# Mutating a minibinder against a BFN domain-containing protein

The target is a BFN domain-containing protein from Micrococcaceae.

Target sequence: MIPVSITGVRVELPSTQPVVLVGEIEGNRQIPIWIGAPEASAIAMAQQGIETERPLTHDLFINTLAATGVSIDRVEINRVEGAVFYSSLVLSNGSRIDARTSDALALSLRAGAPVFCDESVMEETGIVPERVDDDVIEDEEKLKEFREFLDTIDPEDFAS

Starting binder: PNYKYEARLLYVYLSMGFWDPSIDEMFDFLISRMKNPEKRKRFEKFQKEFKEIYERRLKKYLNQ

All structures and binding changes here are computed predictions, not experimental observations.

## Trial 1: Val12Ile + Met34Ser

Q: The starting binder is our first reference. Its Val12 touches target Met45, and its loop residue Met34 touches target Ile153, Asp157 and Phe158. After Val12Ile + Met34Ser, does it bind more or less avidly?

A: Apparently neither; predicted binding is about the same, and the reference stays. Ile12 adds target Ile50, while Ser34 keeps only Phe158. The changes may offset each other, or both may matter little.

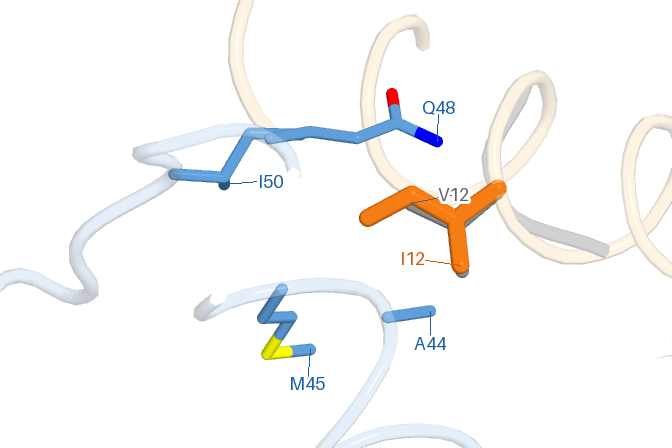
Val12Ile near target Ala44, Met45, Gln48 and Ile50, with the old side chain gray, the new one orange and target residues blue. Only one of the repeated predictions is pictured each time, with dashes for its possible hydrogen bonds; the text follows the consensus of the predictions, so the two can differ.

## Trial 2: Tyr5Arg

Q: Tyr5, in the binder's first helix, rests against target Thr52. Should we worry about Tyr5Arg?

A: No, the model suggests it leaves binding alone. Arg5 only grazes target Glu51 and Glu53, forming no salt bridge, and the lost ring contact seems dispensable.

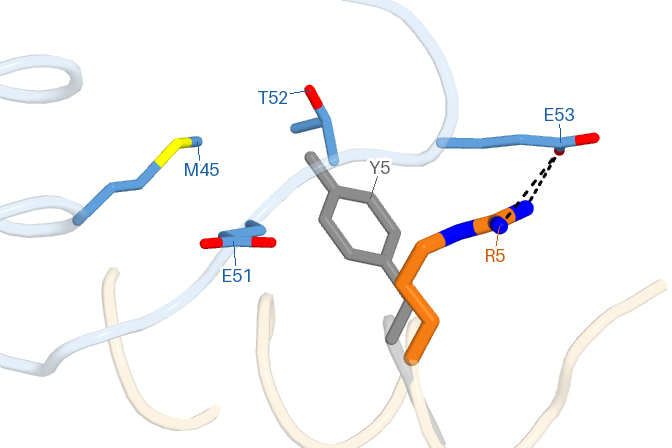
Tyr5Arg near target Glu51, Thr52 and Glu53.

## Trial 3: Phe43Met

Q: Phe43, in the binder's third helix, meets target Phe146, Phe149, Leu150 and Ile153. Does Phe43Met lose or gain affinity?

A: Neither, by prediction. Met43 retains the target's Phe146 and Phe149, so a flexible hydrophobic chain may be enough here.

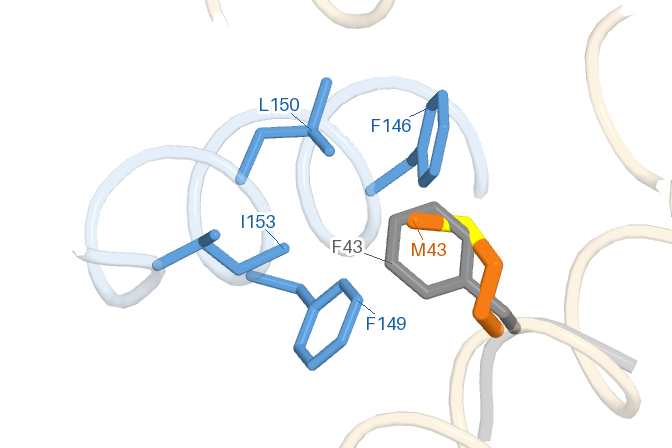
Phe43Met near target Phe146, Phe149, Leu150 and Ile153.

## Trial 4: Ser15His

Q: Ser15, in the binder's first helix, touches target Leu143. Does the design bind better with Ser15His?

A: No, it is expected to bind about the same. His15 keeps that contact and hydrogen-bonds to target Gln48. The new bond may merely replace one with water.

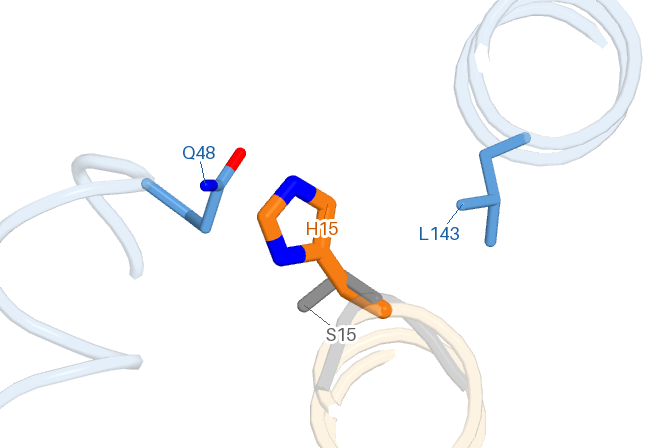
Ser15His near target Gln48 and Leu143.

## Trial 5: Arg42Val

Q: Arg42, in the binder's third helix, leans on target Phe149. After Arg42Val, how well does the design bind?

A: About as well as before, the model predicts. Val42 still touches target Phe149, suggesting that this contact needs no charge. The starting binder remains the reference.

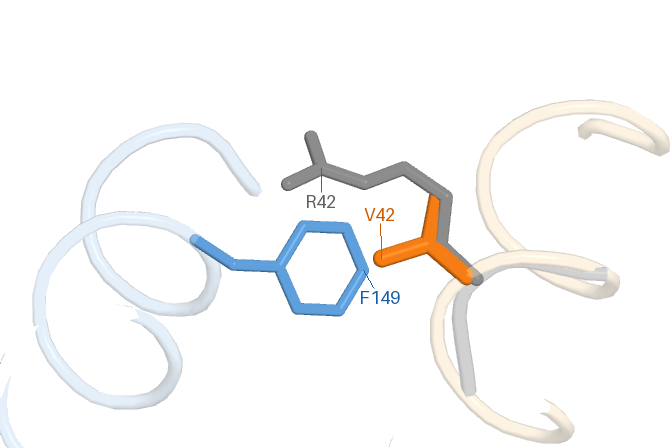
Arg42Val near target Phe149.

## Trial 6: Arg8Tyr + Lys39His

Q: Binder Arg8, in the first helix, touches target Ile50. Binder Lys39, in the third, touches target Phe149, hydrogen-bonds to the Thr152 backbone and forms a salt bridge with Asp157. Is Arg8Tyr + Lys39His likely to hurt the interaction?

A: No, it is predicted to help, and this becomes the reference. Tyr8 lies against target Ile50, Arg147 and Leu150 and hydrogen-bonds to Asp151. His39 keeps target Phe149 and hydrogen-bonds to Asp157. A ring with a polar tip plausibly suits the mixed surface facing binder position 8, but neither mutation is tried alone, so the credit belongs to the pair.

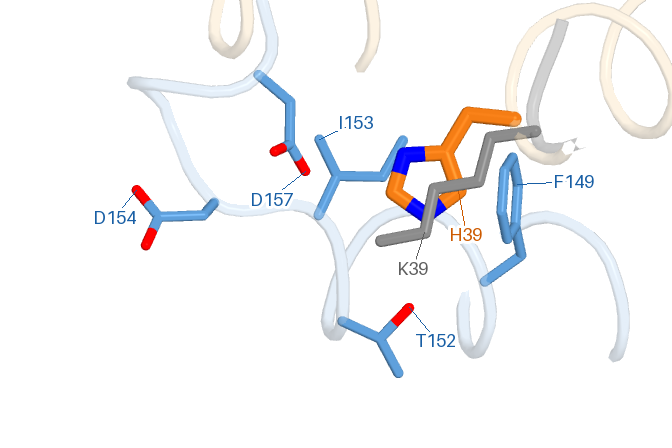
Lys39His near target Phe149, Thr152 and Asp157.

## Trial 7: Lys4Ile + Val12Arg

Q: In the binder's first helix, Lys4 hydrogen-bonds to the backbone of target Ile153 and touches Pro155, while Val12 touches target Met45. After Lys4Ile + Val12Arg, is binding more or less avid?

A: Far less avid, the prediction says, so the reference stays. Ile4 meets target Ile153, Pro155 and Phe158 but cannot make lysine's hydrogen bond. Arg12 brings a charge against the target's nonpolar Met45, and binder Tyr11 loses its hydrogen bond to target Gln48. Either mutation could be responsible.

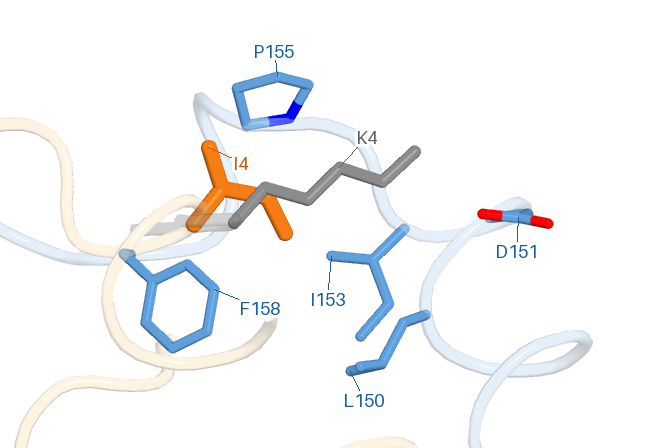
Lys4Ile near target Ile153, Pro155 and Phe158.

## Trial 8: Tyr61Ala

Q: Tyr61, near the end of the binder's third helix, covers target Leu13 and Pro14. Should we worry about Tyr61Ala?

A: No, it is predicted to enhance binding, and it joins the reference. Ala61 keeps only target Leu13, while binder Tyr54 gains contact with that leucine and binder Arg57 with target Asp139. Perhaps the small, helix-favoring alanine lets the helix settle more comfortably.

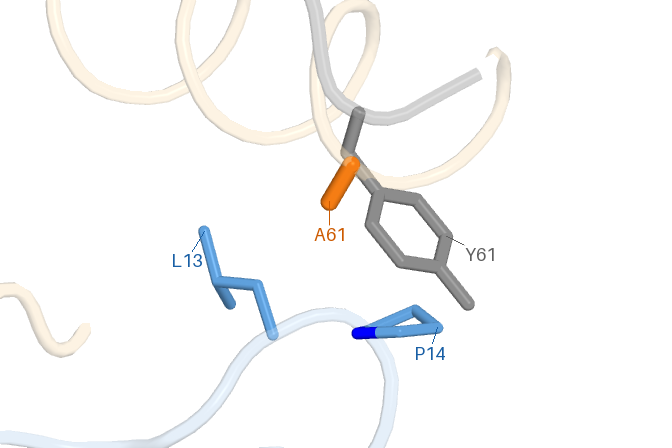
Tyr61Ala near target Leu13 and Pro14.

## Trial 9: Arg33Lys

Q: Arg33, in the binder's second helix, pairs backbone to backbone with target Ala159 and hydrogen-bonds to the Ser160 backbone. Does Arg33Lys lose or gain affinity?

A: The model shows neither gain nor loss. Lys33 drops the bond to target Ser160 but keeps the backbone pairing, which probably depends little on the side chain.

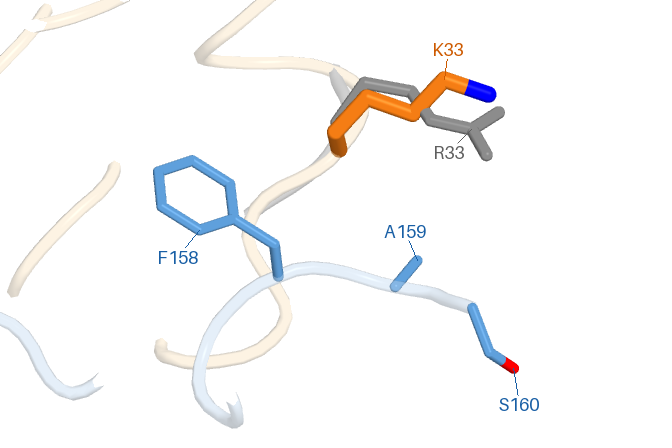
Arg33Lys near target Phe158, Ala159 and Ser160.

## Trial 10: Val12Ile

Q: Binder Val12 now touches target Ala44 and Met45. Does the design bind better with Val12Ile alone?

A: No, predicted binding is about the same. Ile12 also reaches target Gln48 and Ile50, yet valine apparently covers enough of this patch already.

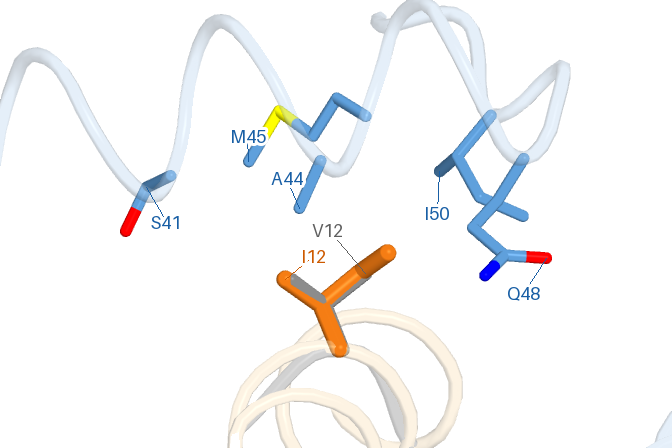
Val12Ile near target Ala44, Met45, Gln48 and Ile50.

## Trial 11: Phe50Leu + Leu62Pro

Q: In the binder's third helix, Phe50 meets target Lys142, Leu143 and Phe146, and Leu62 meets target Pro14. After Phe50Leu + Leu62Pro, how well does the design bind?

A: Less well, by prediction, so the pair is dropped. Leu50 keeps the same partners, but Pro62 only brushes target Leu13 and Pro14, and binder Arg56 loses its salt bridge to target Asp135. Proline may disturb the helix end, though the smaller side chain of Leu50 could also contribute.

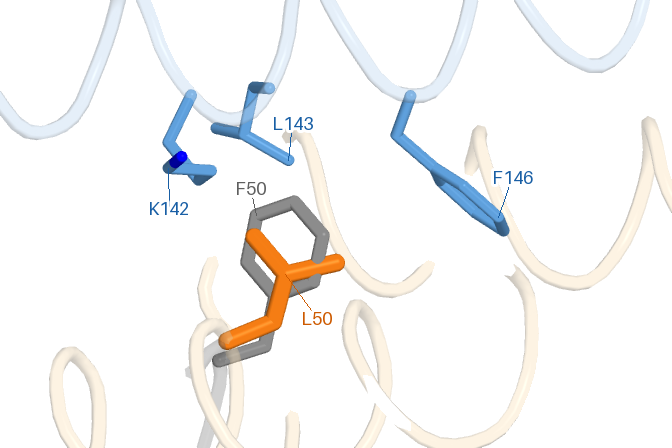
Phe50Leu near target Lys142, Leu143 and Phe146.

## Trial 12: Met34Ser

Q: Binder Met34 now touches only target Phe158. Is Met34Ser alone likely to hurt the interaction?

A: No, the modelled interaction stays about the same. Ser34 hardly reaches target Asp157 and Phe158. Together with trial 1, this suggests that the methionine contributes little.

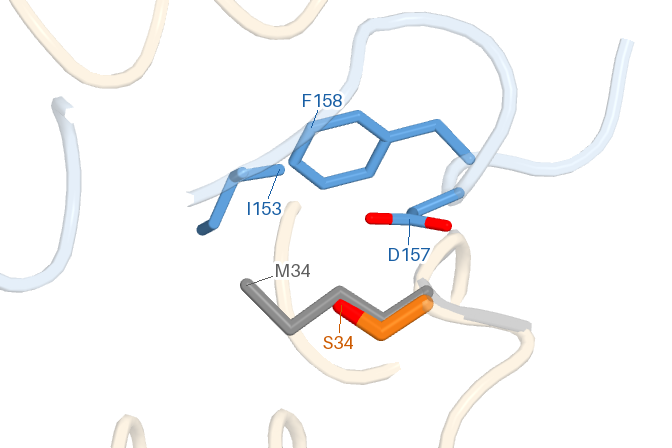
Met34Ser near target Ile153, Asp157 and Phe158.

## Trial 13: Phe46Val

Q: Phe46, in the binder's third helix, spans target Lys142, Glu145, Phe146 and Phe149. After Phe46Val, is binding more or less avid?

A: More avid, the model predicts, and the mutation joins the reference. Val46 touches only target Phe146, while binder Tyr11 gains target Leu150 and binder Phe43 regains target Ile153. The ring may have crowded its neighbors, though other contacts disappear too and the cause is uncertain.

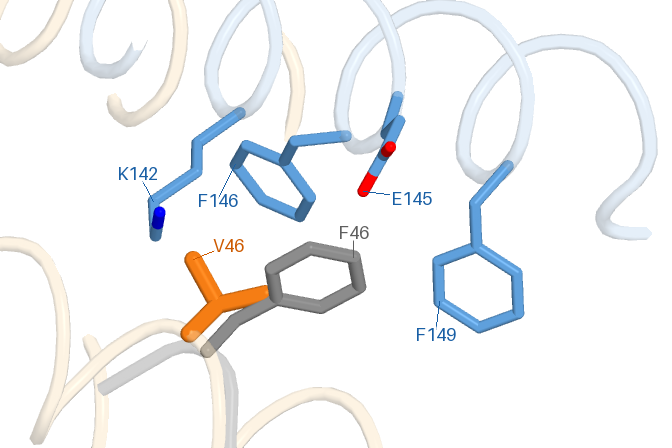
Phe46Val near target Lys142, Glu145, Phe146 and Phe149.

## Trial 14: Leu30Ala

Q: Leu30, in the binder's second helix, just grazes target Phe158. Should we worry about Leu30Ala?

A: No, predicted binding hardly moves. Ala30 also skims that phenylalanine, so there was probably little contact to lose.

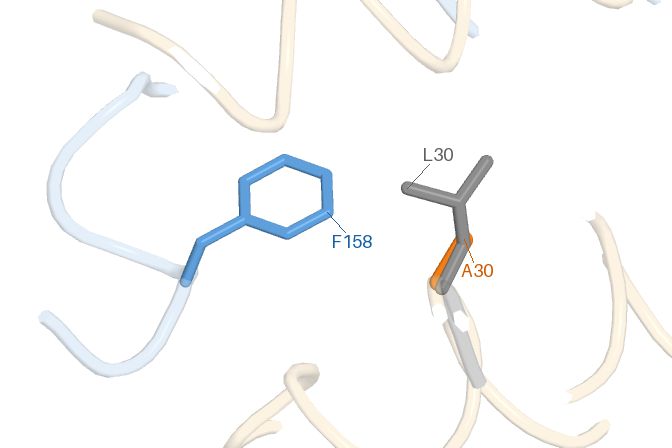
Leu30Ala near target Phe158.

## Trial 15: Arg56Asn

Q: Arg56, in the binder's third helix, forms salt bridges with target Asp135 and Asp139. Does Arg56Asn lose or gain affinity?

A: It loses predicted affinity and is discarded. Asn56 makes no lasting target contact, and the salt bridge from binder Lys60 to target Asp133 also disappears. Asparagine is likely too short, and lacks the charge, to engage this acidic stretch.

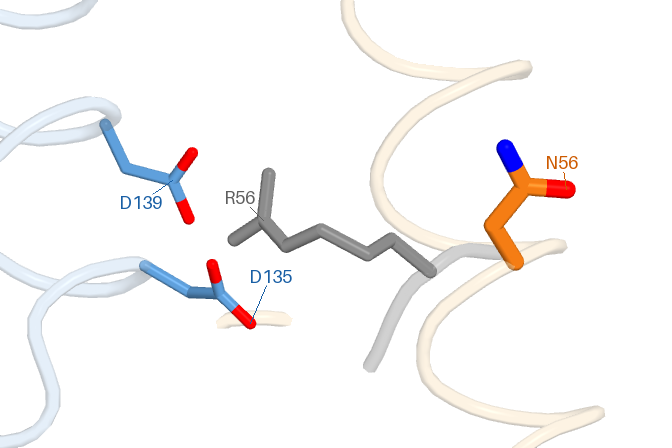
Arg56Asn near target Asp135 and Asp139.

## Trial 16: Gly17Ser + Lys60Ile

Q: Binder Gly17, in a loop, lightly brushes target Val11. Binder Lys60, in the third helix, forms a salt bridge with target Asp133. Does the design bind better with Gly17Ser + Lys60Ile?

A: No, it is predicted to bind much worse, and the reference stays. Ser17 remains at the fringe of target Val11, while Ile60 has no stable partner. The lost salt bridge may matter, or the loop may need a backbone shape that glycine adopts more easily. This trial cannot separate the two.

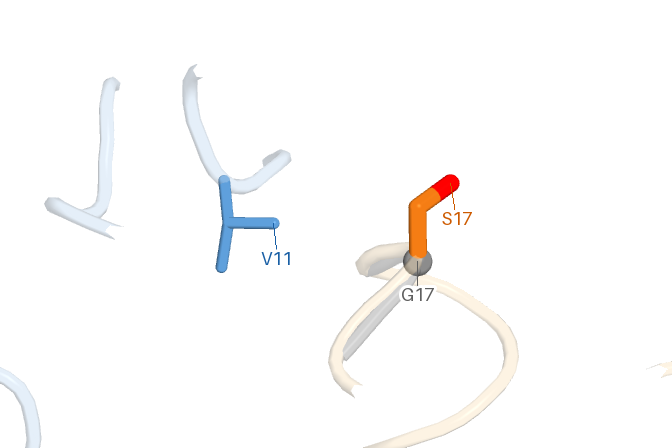
Gly17Ser near target Val11.

## Trial 17: Tyr11Asp

Q: Tyr11, in the binder's first helix, hydrogen-bonds to target Gln48 and nestles among Ile50, Leu143, Phe146, Arg147 and Leu150. After Tyr11Asp, how well does the design bind?

A: Far less well, by prediction, so Tyr11 stays. Asp11 forms a salt bridge with target Arg147 and touches Phe146, but loses the other partners. A short, charged side chain probably leaves this largely hydrophobic pocket unfilled and is costly to bury.

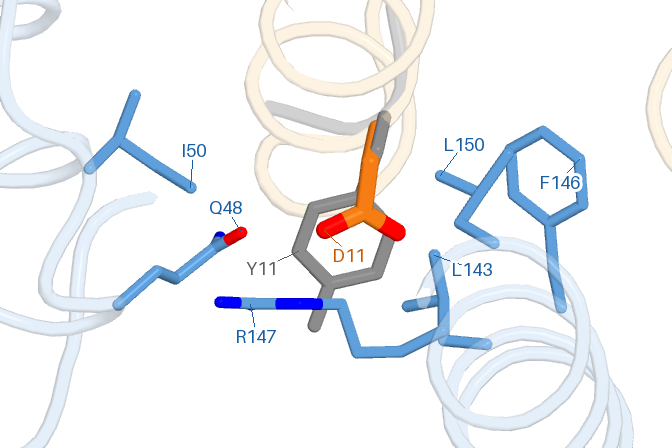
Tyr11Asp near target Gln48, Ile50, Leu143, Phe146, Arg147 and Leu150.

## Trial 18: Arg33Leu + Glu49Gln

Q: Binder Arg33 hydrogen-bonds to the backbone of target Ala159, and binder Glu49, in the third helix, touches target Lys142. Is Arg33Leu + Glu49Gln likely to hurt the interaction?

A: No, the computed interaction is about the same, and the reference stays. Leu33 preserves the backbone pairing, as lysine did, while Gln49 drifts to the edge of target Lys142. Neither binder charge appears essential.

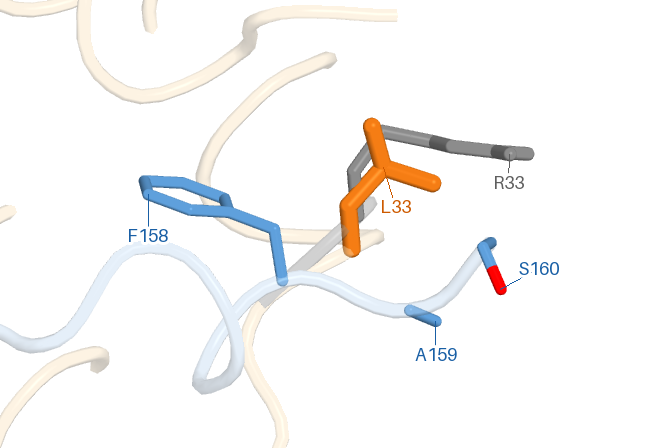
Arg33Leu near target Phe158, Ala159 and Ser160.

## Trial 19: Met16Tyr + Lys35Gly

Q: Binder Met16, ending the first helix, sits among target Val9, Ala40 and Ala44 and pairs with the Val11 backbone. Binder Lys35, in a loop, hydrogen-bonds to the backbones of target Glu156 and Asp157 and lies along Phe158 and Ala159. After Met16Tyr + Lys35Gly, is binding more or less avid?

A: Less avid, the model predicts, so the pair is dropped. Tyr16 keeps methionine's contacts, adds target Arg10, Val11 and Pro18, and hydrogen-bonds to Ser41 and the Ala37 backbone. Gly35 retains only a faint contact with target Asp157. Releasing the target's tail may outweigh those gains, or tyrosine may strain its pocket.

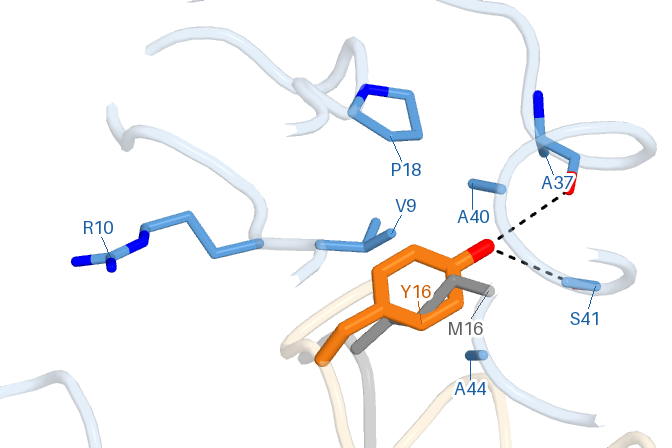
Met16Tyr near target Val9, Arg10, Pro18, Ala37, Ala40, Ser41 and Ala44.

## The resulting design

The best design is the reference from trial 13, carrying Arg8Tyr + Lys39His + Phe46Val + Tyr61Ala. It is predicted to bind far better than the start, with a confidently modelled interface.

Final binder: PNYKYEAYLLYVYLSMGFWDPSIDEMFDFLISRMKNPEHRKRFEKVQKEFKEIYERRLKKALNQ

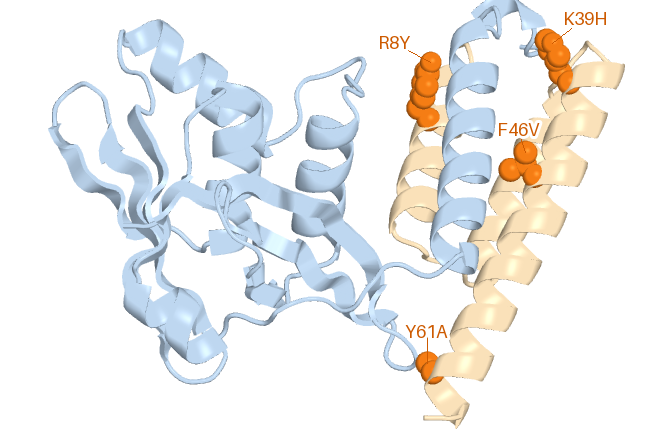
The whole final complex, with the target pale blue, the binder pale orange and side chains that differ from the start as orange spheres.

## What this target wants

The predictions favor a hydrophobic center around target Leu143, Phe146, Phe149 and Leu150. Binder Tyr11 fills much of it while hydrogen-bonding to target Gln48, and binder position 43 accepts phenylalanine or methionine. Binder Tyr8 and His39, favored as a pair, combine ring contacts with hydrogen bonds to target Asp151 and Asp157. Valine or isoleucine suits binder position 12, facing target Met45.

Toward the edges, the predictions favor a long, positive side chain at binder position 56 for target Asp135 and Asp139. Binder Lys4, Met16, Gly17, Lys35, Phe50, Lys60 and Leu62 are prudent to keep, though each is changed only within an unfavorable pair. Binder positions 5, 15, 30, 33, 34, 42 and 49 tolerate the replacements tried.

The models disfavor aspartate at binder position 11 and, less certainly, arginine at 12 or proline at 62. They also caution against adding bulk just to gain contacts: valine at binder position 46 and alanine at 61 touch less of the target than the rings they replace, yet each improves predicted binding.